Side-chain replacements in a nanobody against ribosomal protein L7ae

The target was the 50S ribosomal protein L7ae from Bacillota.

Target sequence: MFLEEVKNGAPTVVGVKQTQKALVKETARGVIVAMDASDHITGPVRALCGIHQVPVETVPTMQELGKACGIHVGAAVAAVLETR

Starting nanobody, numbered sequentially along the chain: EVQLVESGGGLVQPGGSLRLSCAASGRNLSTYAMAWYRQAPGKGRELVAGITDDGLTVYADSVKGRFTISRDNAKNTLYLQMNSLRPEDTAVYYCAAIRSFSPGFRGTRQAPIDYWGQGTLVTVSS

Structure prediction before any mutation:
């Protein structure tokens, strides 16, 4: 579960811009998407995950994802980075 | 039945150009992301270039500035213009179509490749 890895301090970037950068650089090993985030916001990230063949995990809300990432605002997406 | 058929591969000298085509049949793929992958002998398959259903393009670092992906939704066809070819570009090139996966599935899911082409060989040799 990527969400549990994030809660446990796995290297993570948060937000659409940083997640897209990680996907393009091929340093993302997984992406977490909040189910209540707008498709307009998450759509480009989901398409990049498909193209780069990166697994996607869903979480119920942006608030839950933001909390897991250690921030006080909601997050629509986050990327879990390669540990090697 | 959906089929993807690649064409345009062949033998070319370093510095040369080729244009690959991927003709799709059986389904209109305009709502799919599409991509070119390649596999060199003895290596794993790698992304070359991708294009999303809304037109965003991505490229592997090794091909940026040399390759251009494009699509013609009216012809249901994906293209890869390959310029300034190098011997390390030698590979079988595969076309793929990826349906935008829905986040309604709980848990972790790898994005599925819905359709693959059979591949076209590109050889770059002096």
């Amino acid at each position: 579960m990527f969400l549990e890895e994030v809660k446990n301090g796995a290297p993570t970037v948060v937000g659409v811009k940083q997640t897209q950068k990680a996907l393009v650089k091929e340093t993302a090993r997984g992406v977490i998407v909040a189910m209540d985030a707008s498709d307009h916001i998450t759509g480009p990230v989901r398409a990049l995950c498909g193209i780069h063949q990166v697994p996607v995990e869903t979480v119920p809300t942006m608030q839950e994802l933001g909390k897991a990432c250690g921030i006080h605002v909601g997050a629509a997406v986050a990327a879990v980075l390669e540990t090697r | 039945e959906v089929q993807l058929v690649e064409s345009g591969g062949g033998l070319v000298q370093p510095g040369g150009s080729l244009r690959l085509s991927c003709a799709a049949s059986g389904r209109n793929l305009s709502t799919y992301a599409m991509a070119w992958y390649r596999q060199a002998p003895g290596k794993g398959r790698e992304l070359v270039a991708g294009i999303t259903d809304d037109g965003l393009t991505v490229y592997a670092d090794s091909v940026k500035g040399r390759f251009t992906i494009s699509r013609d939704n009216a012809k249901n066809t994906l293209y890869l213009q390959m310029n300034s070819l190098r011997p390390e570009d030698t590979a079988v090139y595969y076309c793929a179509a990826i349906r935008s996966f829905s986040p309604g599935f709980r848990g972790t899911r790898q994005a599925p490749i819905d359709y693959w082409g059979q591949g076209t060989l590109v050889t770059v040799s002096s």

All structures and effects of sequence changes were inferred from computational predictions, not measured.

1. The first mutant combined p.Phe101Tyr and p.Arg106His in the binder's CDR3 loop. Phe101 lay against target Arg46 and Val56 and hydrogen-bonded to Arg46 through its backbone, while Arg106 grazed target Thr58. When both replacements were introduced, predicted binding held steady, and the starting design was kept. Tyr101 retained only the packing against target Arg46, and His106 reached target Met35, so gains and losses may have cancelled.

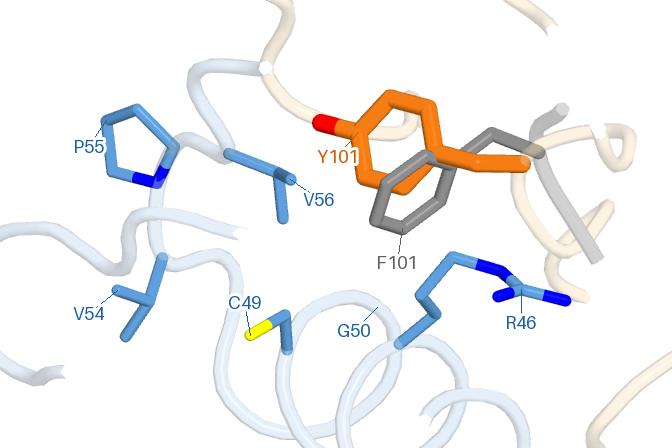
Replacement p.Phe101Tyr, with the old side chain gray, the new one orange, and target residues, including Arg46 and Val56, blue. Here and below, any dashes link polar atoms that lie close in one sampled model; the text goes by what most predictions agree on, which may be fewer bonds.

2. In CDR2, p.Val58Thr changed a valine that only brushed target Val24, Leu48, Ile51 and His52. With this replacement, predicted engagement was greatly enhanced, and the mutant became the best design so far. Binder Thr58 settled against target Val24, Leu48 and His52 and hydrogen-bonded to the histidine, although binder Phe101 stopped packing against target Arg46. Threonine probably suited this site because it kept valine's branched shape while adding a hydroxyl.

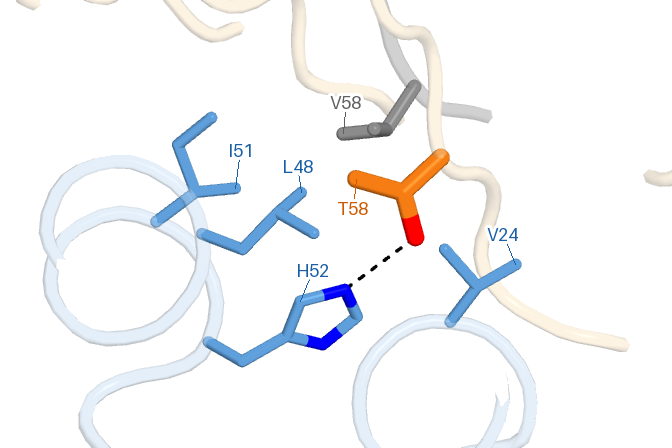
Replacement p.Val58Thr with target Val24, Leu48, Ile51 and His52.

3. This mutant paired p.Phe105Leu with p.Gly107Asn in CDR3. Phe105 rested on target Val56 and Thr58, and both binder residues made backbone hydrogen bonds to that threonine. The predicted outcome was a loss, and the pair was dropped. Neither new residue held a stable contact, and binder Arg109 lost its backbone bond to target Val56. The loop may have slipped from the target's strand, though neither replacement could be blamed alone.

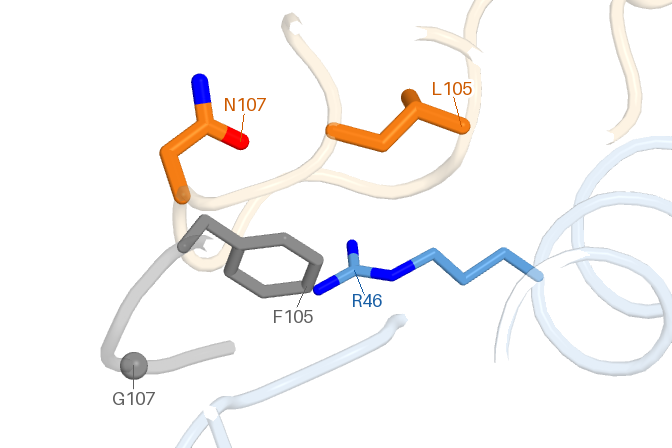
Replacements p.Phe105Leu and p.Gly107Asn with target Arg46, the old binder superimposed on the new pose.

4. Replacement p.Thr58Asn altered the CDR2 threonine that touched target Val24 and Leu48 and hydrogen-bonded to target His52. In the model, the mutant behaved as a severely compromised binder and was set aside. It could not be placed reliably on the target. Asparagine can also form hydrogen bonds, so the site seemed to need threonine's compact shape and methyl group as well as polarity.

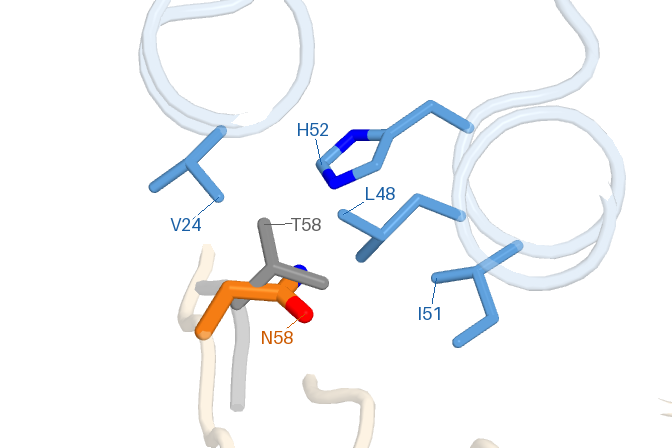
Replacement p.Thr58Asn with target Val24, Leu48, Ile51 and His52.

5. Replacement p.Phe105Tyr added a hydroxyl to the CDR3 ring that lay on target Val56 and Thr58. The computed verdict on binding was no change, and phenylalanine stayed. Tyr105 kept the backbone bond to target Thr58 but lost the packing, which suggested that the main chain mattered more here than the ring's contacts.

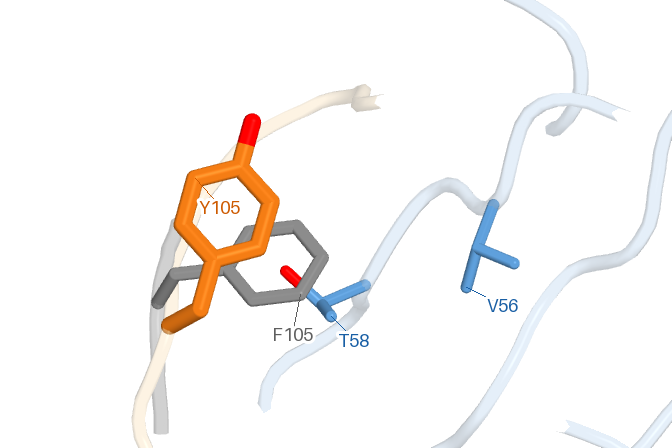
Replacement p.Phe105Tyr with target Val56 and Thr58.

6. Two CDR2 neighbors changed together in p.Ile51Arg and p.Thr52Tyr. Binder Ile51 had glancing contact with the target's own Ile51, and binder Thr52 sat against target Ala47 and Leu48. When the pair entered the best design so far, predicted binding declined sharply, and both were discarded. No dependable pose emerged. Tyrosine may have crowded the target helix, or arginine may have disturbed the loop's fold.

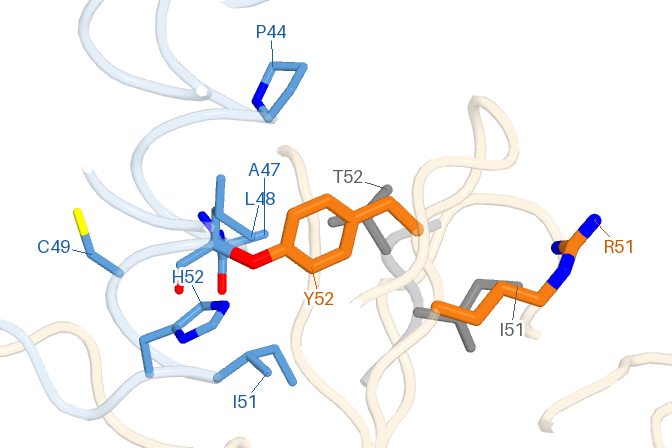
Replacements p.Ile51Arg and p.Thr52Tyr with target Ala47, Leu48 and Ile51.

7. In CDR1, p.Ala33Val enlarged an alanine that packed against target Ile51. Once the binder took on valine, its expected engagement was badly impaired, so alanine was retained. The arrangement of the complex became uncertain. A plausible reason was that the space beside target Ile51 could hold a methyl group but not a branched side chain.

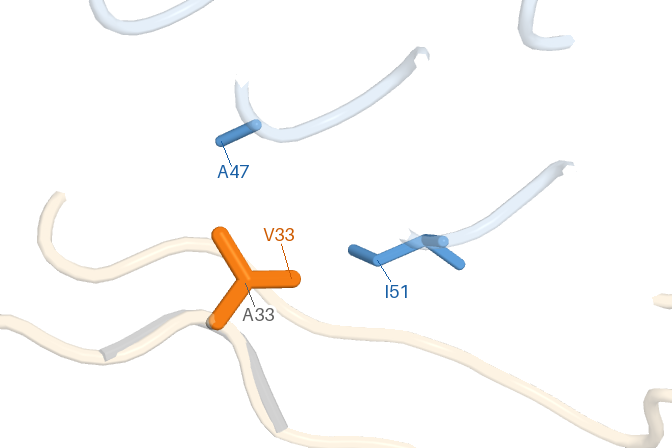
Replacement p.Ala33Val with target Ala47 and Ile51, the mutant superimposed on the earlier pose.

8. Replacement p.Gln110Arg changed a CDR3 glutamine that touched and hydrogen-bonded to target Gln53. The modelled result for engagement was an improvement, and this mutant, also carrying p.Val58Thr, became the best design so far. Arg110 still lay along target Gln53 and now bonded to its backbone. Arginine's long stem and hydrogen-donating tip probably fitted this target loop better.

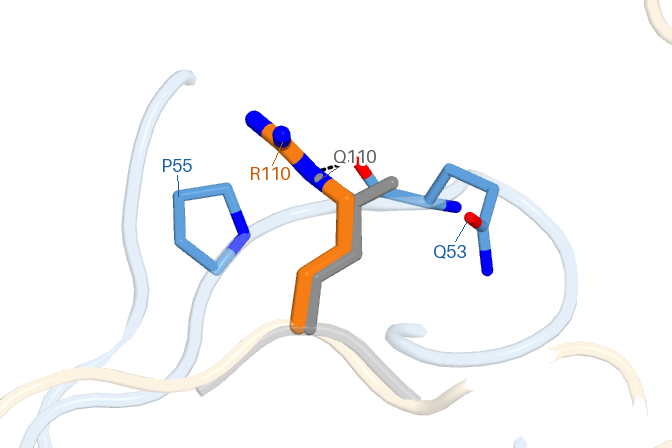
Replacement p.Gln110Arg with target Gln53 and Pro55.

9. In CDR3, p.Ser100Glu replaced a serine that contacted target Arg46 and hydrogen-bonded to it. The mutant was predicted to bind about as well as the best design so far and was not adopted. Glu100 leaned on target Ala47, and binder Pro103 lost contact with target Val33. No salt bridge to target Arg46 appeared, which may explain why the complementary charge brought nothing.

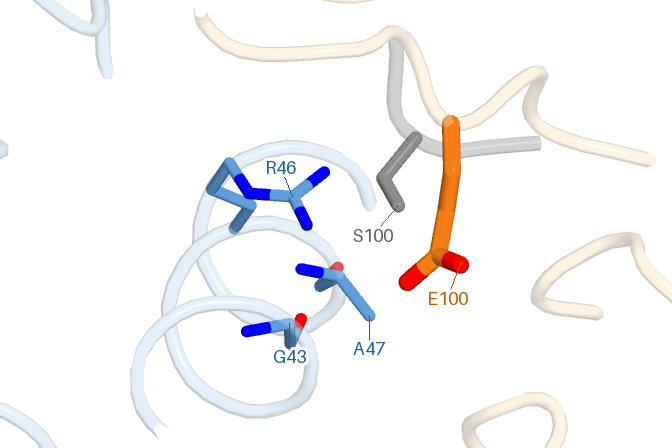
Replacement p.Ser100Glu with target Gly43, Arg46 and Ala47.

10. This mutant joined p.Thr58Asn in CDR2 to p.Gly107Lys in CDR3. Binder Thr58 touched target Leu48 and bonded to target His52, while Gly107 paired backbones with target Thr58. The predicted binding call was a large loss, and neither was kept. The model found no trustworthy pose. Because p.Thr58Asn had been similarly damaging alone, the lysine's effect remained unknown.

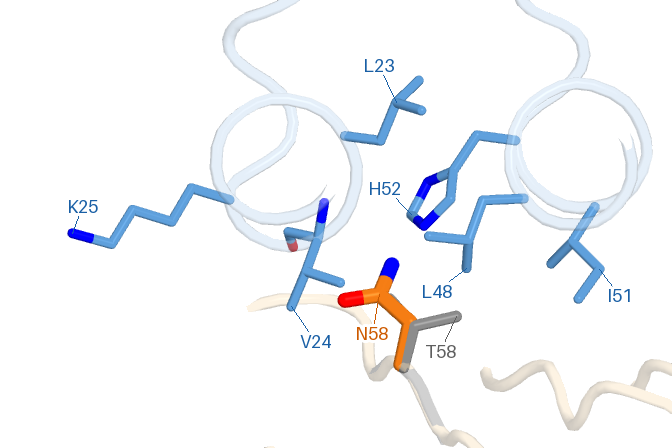
Replacement p.Thr58Asn with target Val24, Leu48 and His52, the mutant superimposed on the earlier pose.

11. Replacement p.Arg110Ser shortened the CDR3 residue that lay along target Gln53 and bonded to its backbone. When serine was introduced, computed binding declined, so arginine remained. Ser110 merely skimmed target Pro55. Binder Pro103 also parted from target Val33 and Arg46, and binder Thr108 from target Phe2, although Gly107 gained a bond to target Thr58. Serine was probably too short to anchor this stretch.

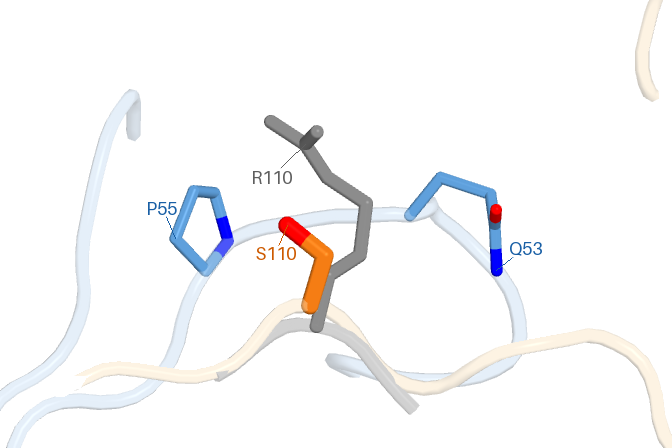
Replacement p.Arg110Ser with target Gln53 and Pro55.

12. Next, p.Asp54Asn in CDR2 accompanied p.Arg110Met in CDR3. Asp54 scarcely reached target Pro44, whereas Arg110 held target Gln53. With both replacements, predicted engagement was preserved, and the best design so far stood. Asn54 remained marginal, and Met110 lay against target Gln53 and Pro55 without a hydrogen bond. Taken with the serine result, this suggested that length and packing at position 110 counted for more than charge.

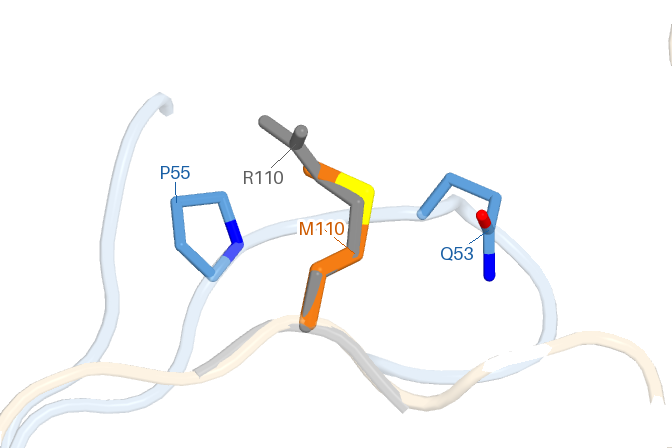
Replacement p.Arg110Met with target Gln53 and Pro55.

13. This mutant combined p.Ser100Pro and p.Ala111Tyr in CDR3. Ser100 touched and bonded to target Arg46, while Ala111 made a backbone hydrogen bond to target Gln53. The predicted outcome was an improvement, and both were carried forward. Pro100 packed against target Arg46 and Ala47, bonding to the arginine through its backbone. Tyr111 kept the Gln53 bond and covered target Arg46, Gly50 and Val56. Binder Ser102 gained a bond to target Asp39, and binder Pro103 and Gly107 added contacts with target Thr58, though Pro103 left target Val33. Tyrosine may have filled space between helix and strand while proline stiffened the loop, but their contributions were not separated.

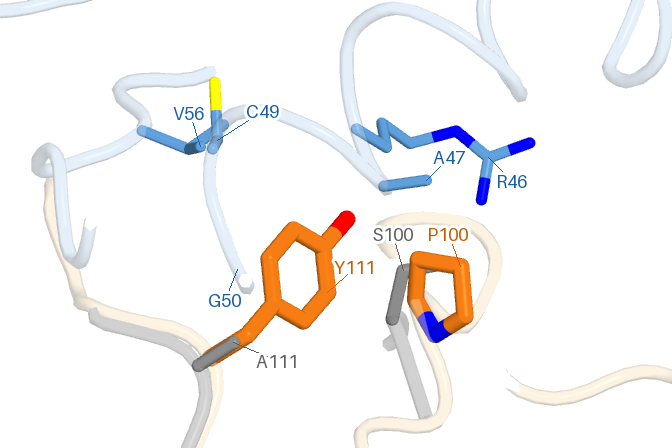
Replacements p.Ser100Pro and p.Ala111Tyr with target Arg46, Ala47, Gly50 and Val56.

14. Replacement p.Pro100Arg exchanged the CDR3 proline that rested on target Arg46 and Ala47. The mutant was modelled as a weaker binder, and proline stayed. Arg100 lay against target Gly43 and Pro44 instead. Binder Ser102 lost its bond to target Asp39, and binder Pro103 and Arg110 lost packing against target Thr58 and Gln53, respectively. Repulsion from the positively charged target Arg46 was a likely cause.

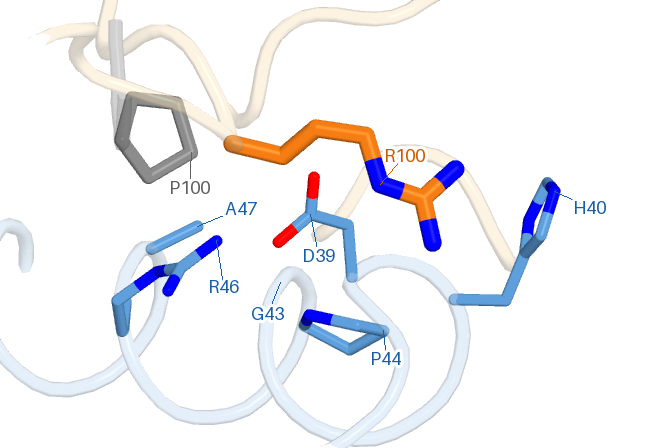
Replacement p.Pro100Arg with target Asp39, Gly43, Pro44 and Arg46.

15. In CDR3, p.Arg109Lys changed a residue whose backbone paired with that of target Val56. The computed binding call was no change, and arginine was kept. Lys109 made the same bond, as might be expected of a contact that did not involve the side chain.

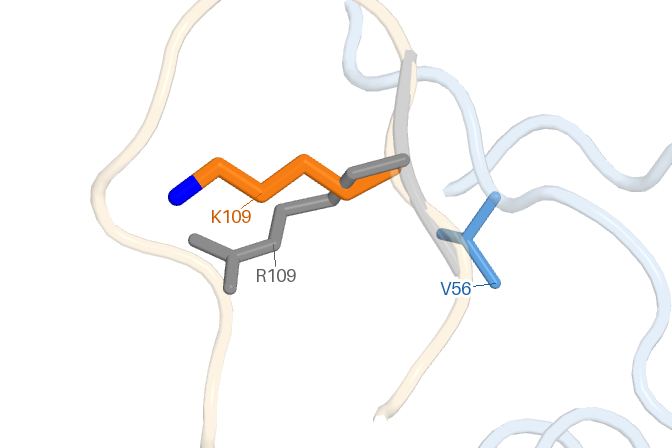
Replacement p.Arg109Lys with target Val56.

16. Replacement p.Asp54Ile put a hydrophobic residue where the CDR2 aspartate grazed target Pro44. When it was introduced, predicted binding held steady, and it was not carried forward. Ile54 made fuller contact with that proline, but the patch was apparently too peripheral to matter.

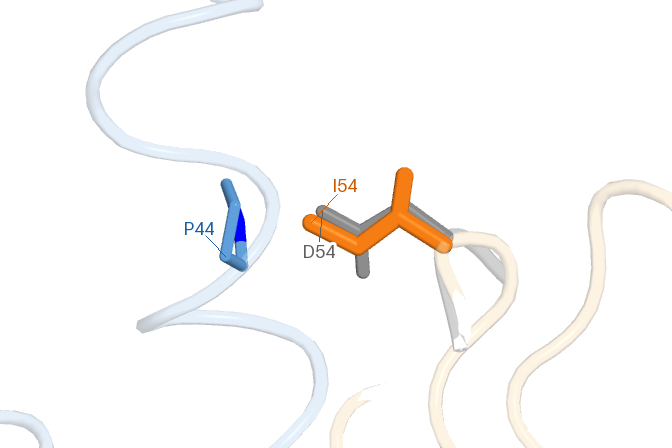
Replacement p.Asp54Ile with target Pro44.

17. This mutant paired p.Pro100Trp with p.Arg106Lys in CDR3. Pro100 sat on target Arg46 and Ala47, and Arg106 lightly touched target Thr58. With the pair in place, expected engagement was preserved, and neither was adopted. Trp100 kept proline's contacts and added target Gly43, while Lys106 had no lasting partner. Binder Phe101 and Ser102 lost their bonds to target Arg46 and Asp39, and binder Pro103 left target Thr58. The broad ring may have offset those losses.

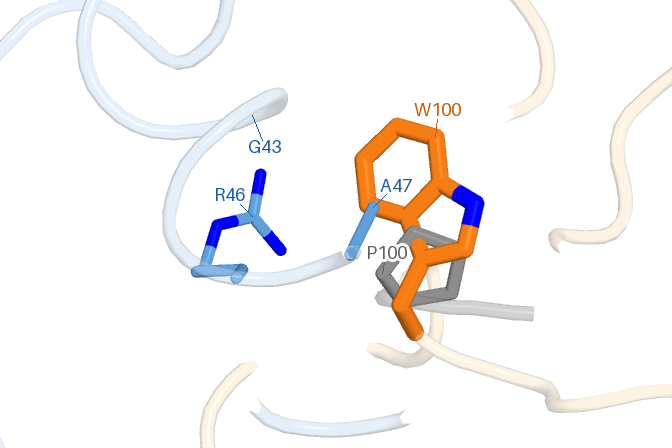
Replacement p.Pro100Trp with target Gly43, Arg46 and Ala47.

The best design overall was mutant 13, carrying p.Val58Thr, p.Ser100Pro, p.Gln110Arg and p.Ala111Tyr. It was predicted to bind far better than the starting nanobody, with a confidently modelled interface.

Final sequence: EVQLVESGGGLVQPGGSLRLSCAASGRNLSTYAMAWYRQAPGKGRELVAGITDDGLTTYADSVKGRFTISRDNAKNTLYLQMNSLRPEDTAVYYCAAIRPFSPGFRGTRRYPIDYWGQGTLVTVSS

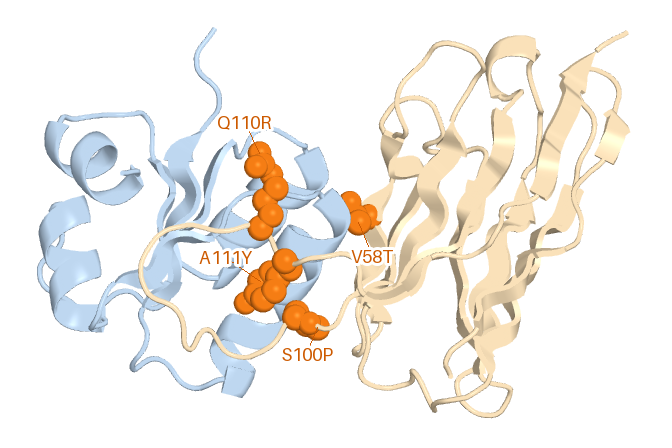
The whole final complex, with the target pale blue, the binder pale orange, and side chains that differ from the start as orange spheres.

The predictions favored a close fit around the target helix spanning Ala47 to His52, supplied by binder Ala33, Tyr37, Leu47, Thr52, Leu56, Thr58 and Ile98. Position 33 did best small, and position 58 did best as threonine, which combined packing with a hydrogen bond to target His52. In CDR3, they favored backbone pairing of binder Gly107 and Arg109 with target Thr58 and Val56, a long side chain such as arginine or methionine at 110, and Tyr111 together with proline or tryptophan at 100 around target Arg46. Binder positions 54 and 106 tolerated the changes tried.

The predictions argued against valine at binder position 33, asparagine at 58, arginine at 100 and serine at 110. They also disfavored enlarging binder residues 51 and 52 together, and combining leucine at 105 with asparagine at 107.